Client: What is the starting design, and how does it sit on its target?
The target is a GFA family protein from Bradyrhizobium: MKIEGSCHCGQITFEAEAETNEFGICHCSECQTLTGTAFNTAVPVSAAKFVLLSGTPSTYVKTAEQSGRKVLRAFCGNCGSPIYRHSLLDPSILRIGVGSIKQREAFTPVRQIWKCSALPWVDTIAGLQTFDKNPESVNLQVK
The starting design is a 64-residue minibinder: GLSEPDRVYLILSDMYDAGAVTDPAERALLRKVRLQGLFGDDMTFEDVLSPEQQAAVRRIAARQ

A model of the two together, with the target as the first chain:
């Protein structure tokens, strides 16, 4: 499956081929901190099928808490958007966040891990006051 | 030094990329090993494969 992506500011762009449209979700506390959101997403891509079209990402290497494995995270140094990450043990497999992919609507989550540390409200998002776009002066979902 | 699961992983990953494993069922199993990282940065194939599958991939790696 051919994919395209970029950072928010557009300085870094890429193309790749994903073998599946399936991805995983991780709720661990490191993933929450590293992404600044409730969980991380991972679309696997072979490095041989990934091409930077423009720009050069900045990098950060983290050490996995239990194994000591080092993971390189590539991101835009101008806007902070994540681009990809890979293990230093095997840089041939990249993981790309689903939100960095233009074709993201074609991708489906099939697994979640570290549910024991998941933010409890993740399971209740469907029950929130909901607006189709920006909130209007009149709340359409008044209880 | 590398743990035994990490050494086995690297052997299997190299065999997969080199095309040294051509049996479709064995290749499917090796692809699952390559994707172990989808289960977390600390995970190995032992965390994602059944005991029978773990024995199978170790036998494949032993061909090297």
């Amino acid at each position: 499956m051919k994919i395209e992506g970029s950072c928010h500011c557009g300085q870094i762009t890429f193309e790749a081929e994903a073998e599946t449209n399936e991805f995983g979700i991780c709720h661990c506390s490191e993933c929450q901190t590293l992404t600044g959101t409730a969980f991380n997403t991972a679309v696997p891509v072979s490095a041989a099928k990934f091409v930077l079209l423009s720009g050069t990402p900045s990098t950060y290497v983290k050490t996995a808490e239990q194994s000591g494995r080092k993971v390189l995270r590539a991101f835009c140094g101008n806007c902070g958007s994540p681009i990809y990450r890979h293990s230093l043990l095997d840089p041939s497999i990249l993981r790309i966040g689903v939100g960095s992919i233009k074709q993201r609507e074609a991708f489906t989550p099939v697994r979640q891990i570290w549910k024991c540390s998941a933010l409890p409200w993740v399971d209740t998002i469907a029950g929130l006051q909901t607006f189709d776009k920006n909130p209007e002066s009149v709340n359409l979902q008044v209880k | 030094g590398l743990s035994e699961p990490d050494r086995v992983y690297l052997i299997l990953s190299d065999m997969y990329d080199a095309g040294a494993v051509t049996d479709p069922a064995e290749r499917a199993l090796l692809r699952k090993v390559r994707l172990q990282g989808l289960f977390g940065d600390d995970m190995t194939f032992e965390d994602v494969l059944s005991p029978e599958q773990q024995a199978a991939v170790r036998r494949i790696a032993a061909r090297q």

Consultant: All structures and binding effects here are computed, not measured. The binder's first helix lies against the target's Leu89 and Asp90, and its second meets Glu19, Pro44 and Ile93. The following binder loop reaches the target's Lys62, Gln66, Ser67, Arg69, Arg95 and Arg111.

Client: Tighter or looser binding after D41E?

Consultant: Neither, really, by prediction. Binder loop residue Asp41 forms salt bridges with the target's Lys62 and Arg95. The longer glutamate keeps Lys62 and trades Arg95 for Arg73 and Arg85, so this basic patch seems to accept either acid. The starting design remains the parent.

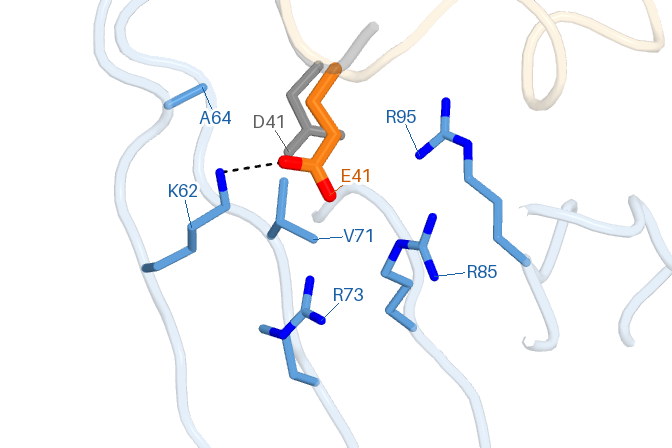
D41E near target Lys62, Arg73, Arg85 and Arg95, with the old side chain gray, the new one orange and target residues blue. These views use one predicted model apiece and draw its polar contacts as dashes; the text goes by what most predictions agree on, which may be fewer bonds.

Client: Is D6M a downgrade, an upgrade or a lateral move?

Consultant: A predicted lateral move. Asp6, in the binder's first helix, pairs with the target's Arg69 and touches Leu89. Methionine gives up the salt bridge but lies against both residues, which may compensate.

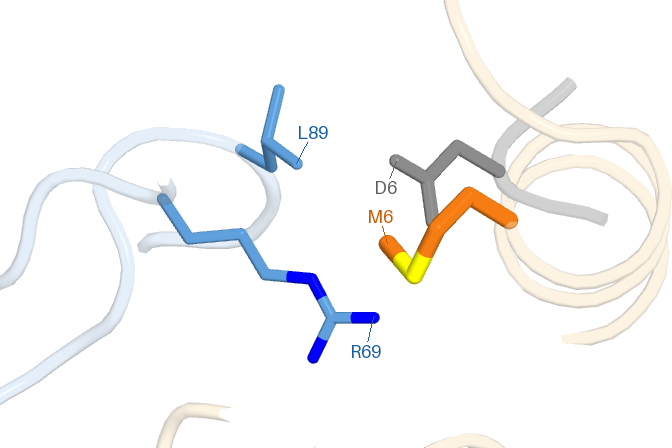
D6M beside target Arg69 and Leu89.

Client: Explain what R34L does to binding.

Consultant: It is predicted to impair it. Arg34, in the binder's second helix, rests against the target's Ile93. Leucine might seem a natural partner for isoleucine, but the variant has no reliable placement. Arginine's reach or charge may matter.

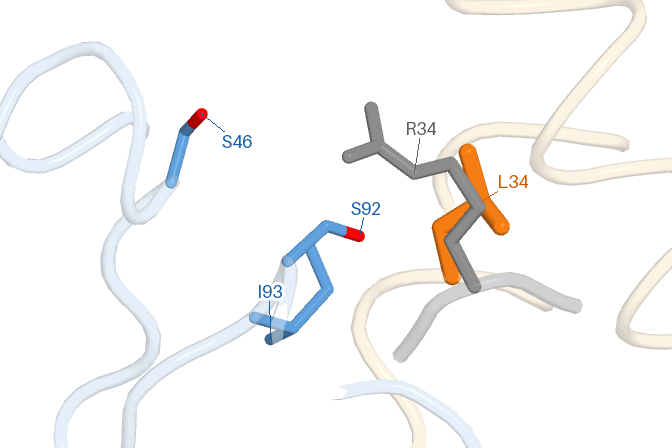
R34L near target Ser46, Ser92 and Ile93.

Client: Consider L2I. Does it raise, lower or preserve binding?

Consultant: It is expected to preserve it. Leu2, near the binder's N-terminus, only grazes the target's Leu89, and isoleucine makes no consistent contact, so little seems at stake.

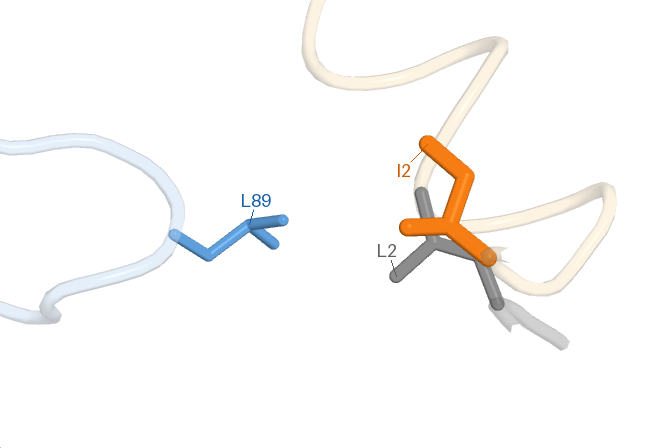
L2I near target Leu89.

Client: Does the L38M design hold the target more tightly?

Consultant: Seemingly not; its predicted grip stays similar. In the binder's loop, leucine touches the target's Pro44 and Arg95, while methionine touches Pro44 and Ala42. Either hydrophobic side chain appears to serve.

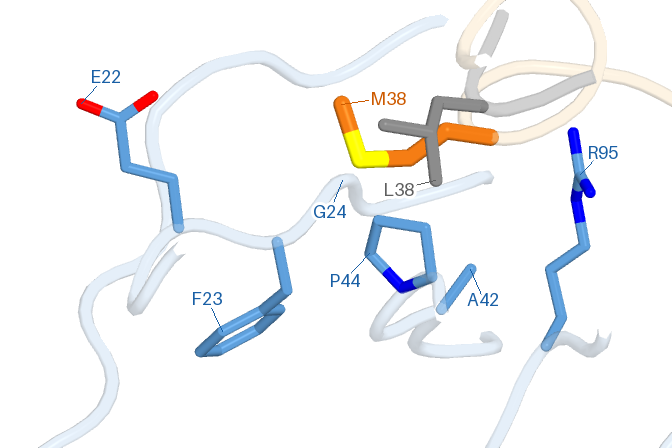
L38M among target Ala42, Pro44 and Arg95.

Client: If the binder carried S13Y, would binding get stronger?

Consultant: No, it is predicted to stay about the same. Ser13, in the first helix, hydrogen-bonds to the target's Asp90. Tyrosine finds no lasting partner, which suggests that serine's bond contributes little.

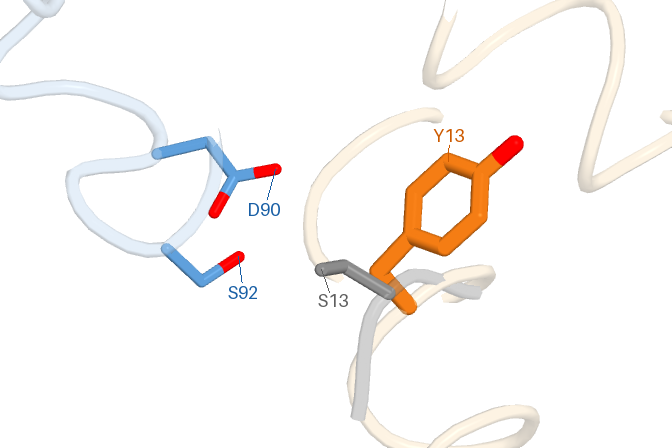
S13Y near target Asp90 and Ser92.

Client: Tighter or looser after L35V?

Consultant: Neither, as modelled. Leucine and the smaller valine both reach the target's Pro44 from the second helix. Nearby, the binder's Gln36 gains a hydrogen bond to target Arg111 while Phe39 loses touch with it, for no apparent net benefit.

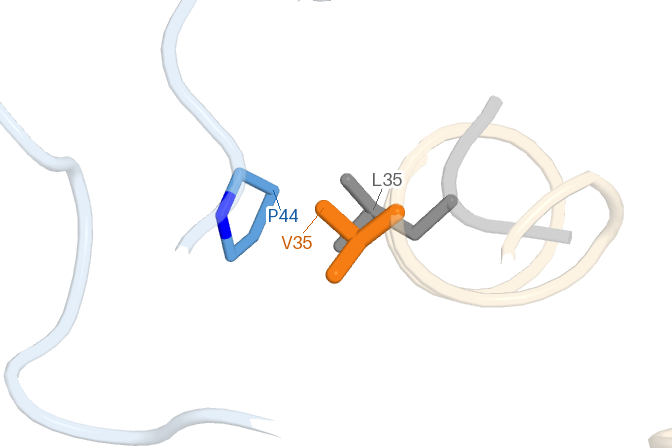
L35V beside target Pro44.

Client: Where does G37K stand against the parent?

Consultant: It is a predicted downgrade. Binder loop residue Gly37 hydrogen-bonds through its backbone to the target's Arg95. With lysine, the complex cannot be modelled with confidence. The loop may need glycine's flexibility, or a positive charge may be unwelcome near that arginine.

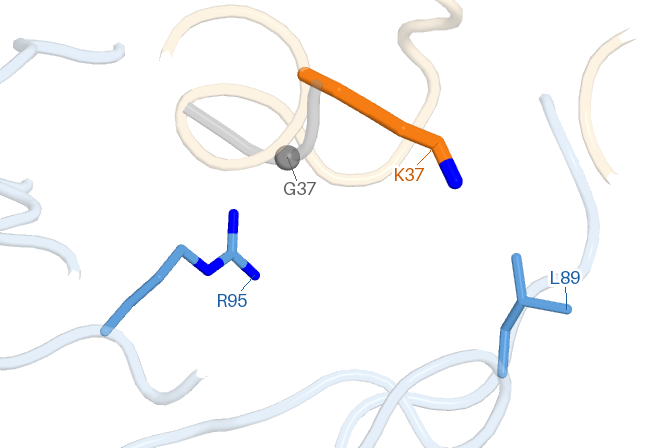
G37K near target Leu89 and Arg95.

Client: What does D17A do to binding?

Consultant: It leaves predicted binding essentially unchanged. Asp17, in the first helix, just brushes the target's Ser92, and alanine has no steady contact. This position looks peripheral.

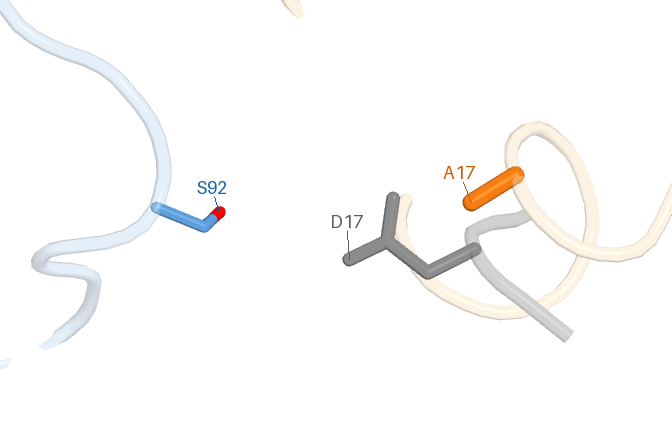
D17A near target Ser92.

Client: Does D6T raise, lower or preserve binding?

Consultant: It lowers it, by prediction, and leaves the binder's placement uncertain. Threonine cannot form aspartate's salt bridge with the target's Arg69, and it may be too short to compensate as methionine seems to.

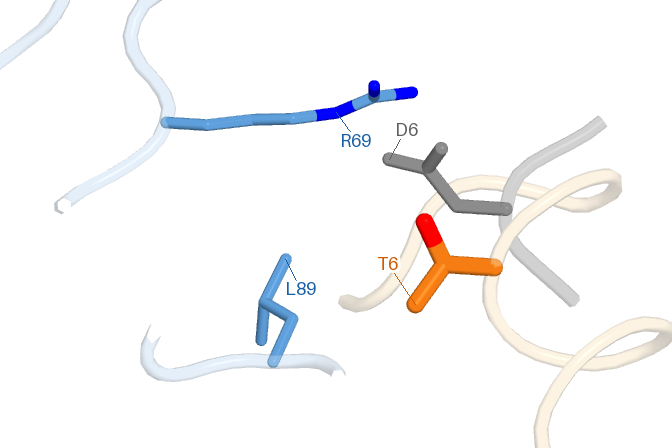
D6T beside target Arg69 and Leu89.

Client: Does the D6N design hold on more tightly?

Consultant: Seemingly not; its predicted grip loosens, and no dependable arrangement emerges. Asparagine is close to aspartate in shape but neutral, which suggests that a side chain this short needs its charge opposite the target's Arg69.

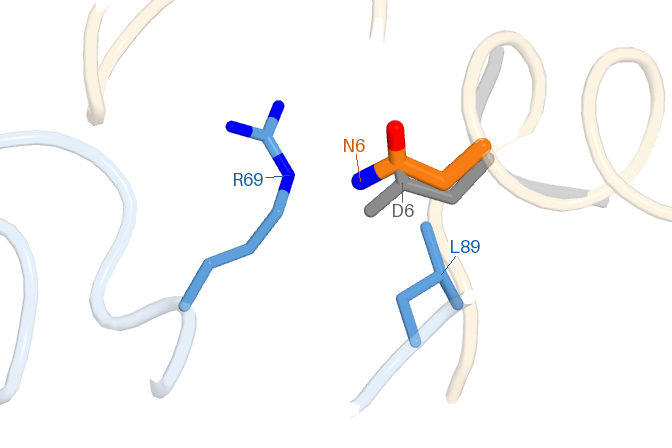
D6N laid onto the parent's pose, beside target Arg69 and Leu89.

Client: Would Y9F make binding stronger?

Consultant: No, it is expected to stay about the same. Tyr9, in the first helix, lies against the target's Leu89 and Asp90 and hydrogen-bonds to the latter. Phenylalanine keeps the packing without the hydroxyl, so that bond appears dispensable.

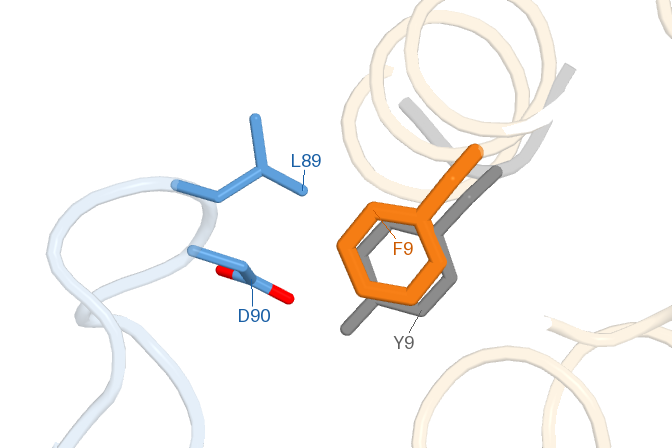
Y9F beside target Leu89 and Asp90.

Client: Tighter or looser with R31N?

Consultant: Neither, in the prediction. Arg31, in the second helix, forms a salt bridge with the target's Glu19, which asparagine hardly reaches. The binder's Arg34 takes over the pairing, perhaps covering the loss.

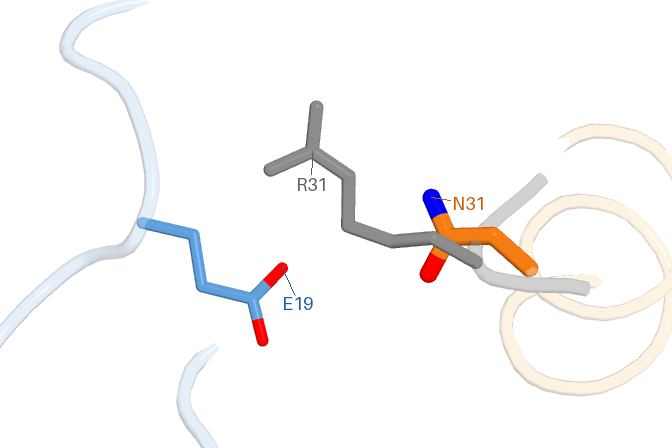
R31N near target Glu19.

Client: Is Y9M a step up, down or sideways?

Consultant: Sideways, as computed. Methionine keeps none of tyrosine's contacts with the target's Leu89 and Asp90 reliably, so even the ring seems optional.

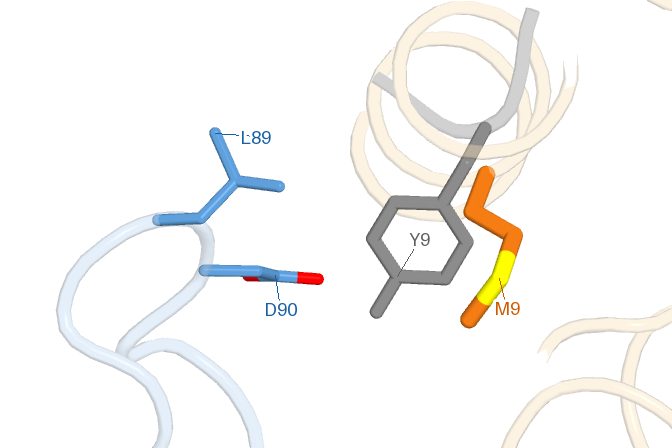
Y9M near target Leu89 and Asp90.

Client: Explain the effect of D6K.

Consultant: It is predicted to impair binding severely, with no trustworthy placement. Lysine puts a positive charge where aspartate pairs with the target's Arg69. Repulsion would explain why it fares worse than the neutral replacements.

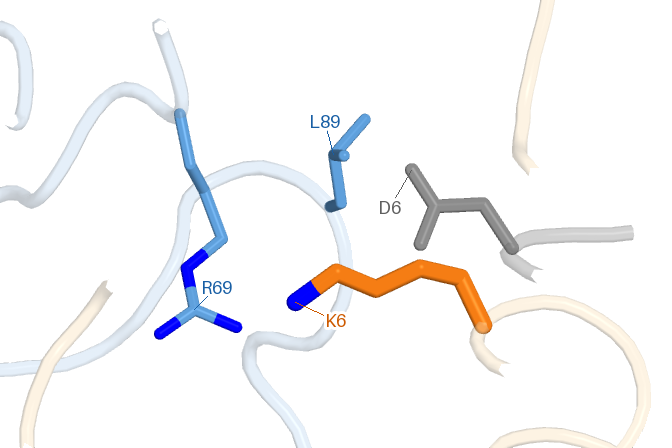
D6K beside target Arg69 and Leu89.

Client: Consider S13K. Does it raise, lower or preserve binding?

Consultant: It raises predicted binding greatly, and this design becomes the parent. Serine's hydrogen bond gives way to lysine lying against the target's Asp90. The charges are complementary, though no salt bridge shows in this model. The second helix also adjusts: binder Arg34 pairs with target Glu19, Arg31 bonds to Glu19's backbone, and the backbone of binder Leu35 bonds to target Arg95, which lets go of Gly37 and Asp41. The gain may owe something to this wider rearrangement.

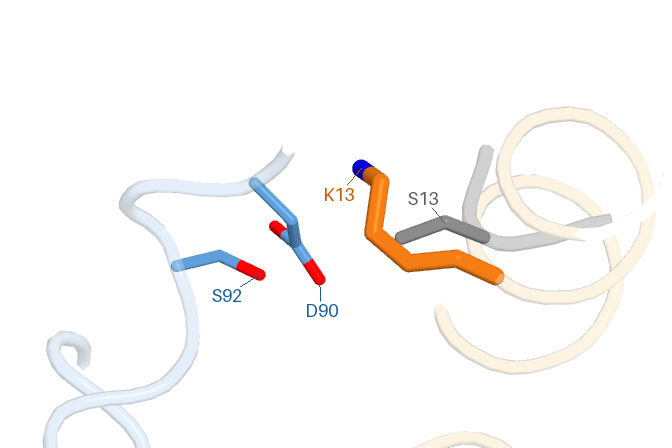
S13K near target Asp90 and Ser92.

Client: With F39E added, does the design hold on more tightly?

Consultant: Seemingly yes; predicted binding improves, making this the parent, with both S13K and F39E. In the previous parent, loop residue Phe39 touches the target's Gly24, Ile25, Ala42, Arg111 and Ile113. Glutamate gives up most of that packing, keeps the backbone hydrogen bond to target Arg85 and forms a salt bridge with Arg111. Binder Lys13 now also forms one with target Asp90. These pairings seem to outweigh both the lost packing and a new close approach of like charges, binder Asp42 and target Glu30.

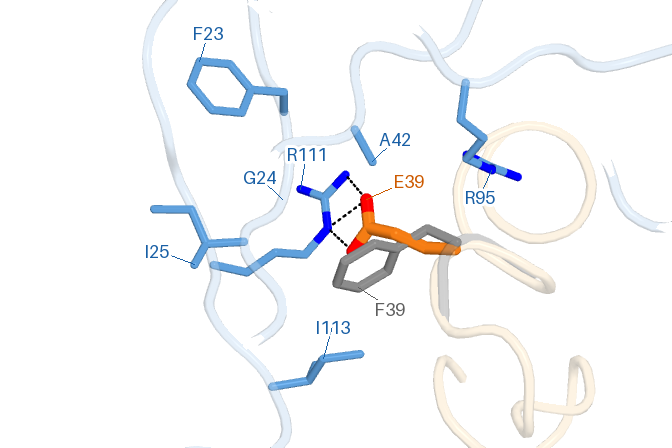
F39E among target Gly24, Ile25, Ala42, Arg111 and Ile113.

Client: If that parent carried E39Y, would binding get stronger?

Consultant: No, it is predicted to weaken sharply. Tyrosine settles against the target's Phe23, Gly24 and Arg111, but loses the salt bridge to Arg111 and the backbone bond to Arg85. Binder Lys13 also loses its salt bridge with target Asp90. As with phenylalanine, aromatic packing seems worth less here than a negative charge.

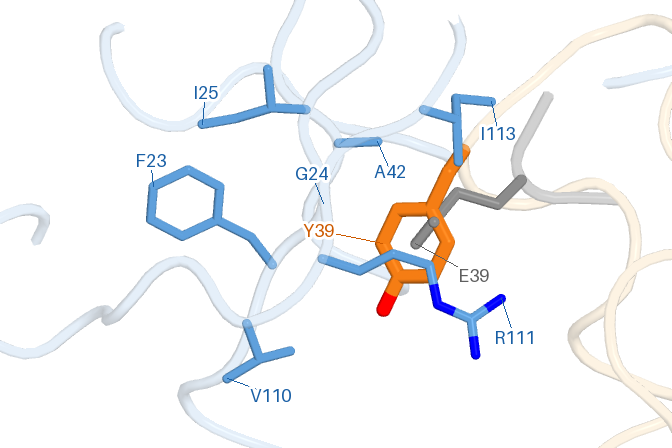
E39Y among target Phe23, Gly24 and Arg111.

Client: Tighter or looser after K13H?

Consultant: Looser, by prediction. Histidine hydrogen-bonds to the target's Ser92 instead of pairing with Asp90. Shorter than lysine and mostly neutral, it probably complements that acid less well.

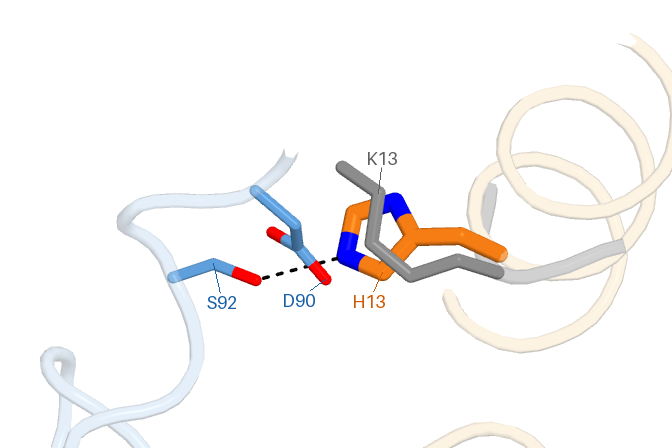
K13H near target Asp90 and Ser92.

Client: Which design comes out best overall?

Consultant: The one with S13K and F39E. Its modelled interface is confident, and it is predicted to bind far better than the starting design.
Its sequence is: GLSEPDRVYLILKDMYDAGAVTDPAERALLRKVRLQGLEGDDMTFEDVLSPEQQAAVRRIAARQ

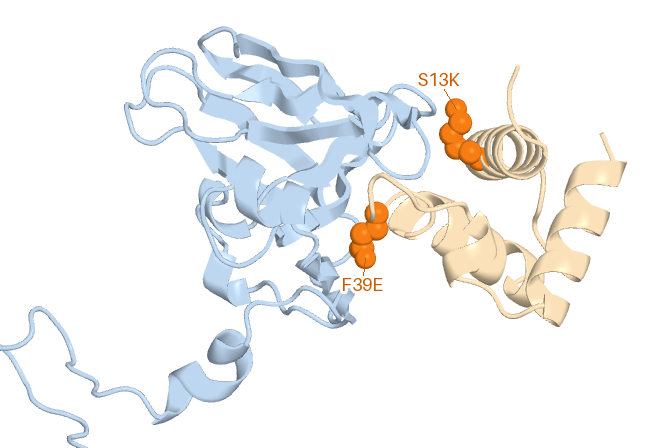
The final complex, with the target pale blue, the binder pale orange and the side chains changed by S13K and F39E as orange spheres.

Client: What does this target want from a binder?

Consultant: The predictions favor well-placed complementary charges: lysine at binder position 13 for the target's Asp90, glutamate at 39 for Arg111, and an acid at 41 for the basic patch around Lys62. Position 6 suits aspartate opposite target Arg69, although methionine is tolerated. They also favor keeping the binder's Gly37 and its Arg34, which ends up contacting target Glu19, Ser46 and Ile93.

Binder Leu10, Leu35 and Leu38 supply hydrophobic contact around the target's Leu89 and Pro44, and Asp42 and Met43 meet its Gln66, Ser67 and Arg69. In the starting design, positions 2, 9, 17 and 31 tolerate the substitutions tried, and 35 and 38 accept similar hydrophobic residues.

The predictions argue against short neutral residues and especially lysine at binder position 6, leucine at 34, lysine at 37, histidine in place of Lys13, and an aromatic ring in place of Glu39.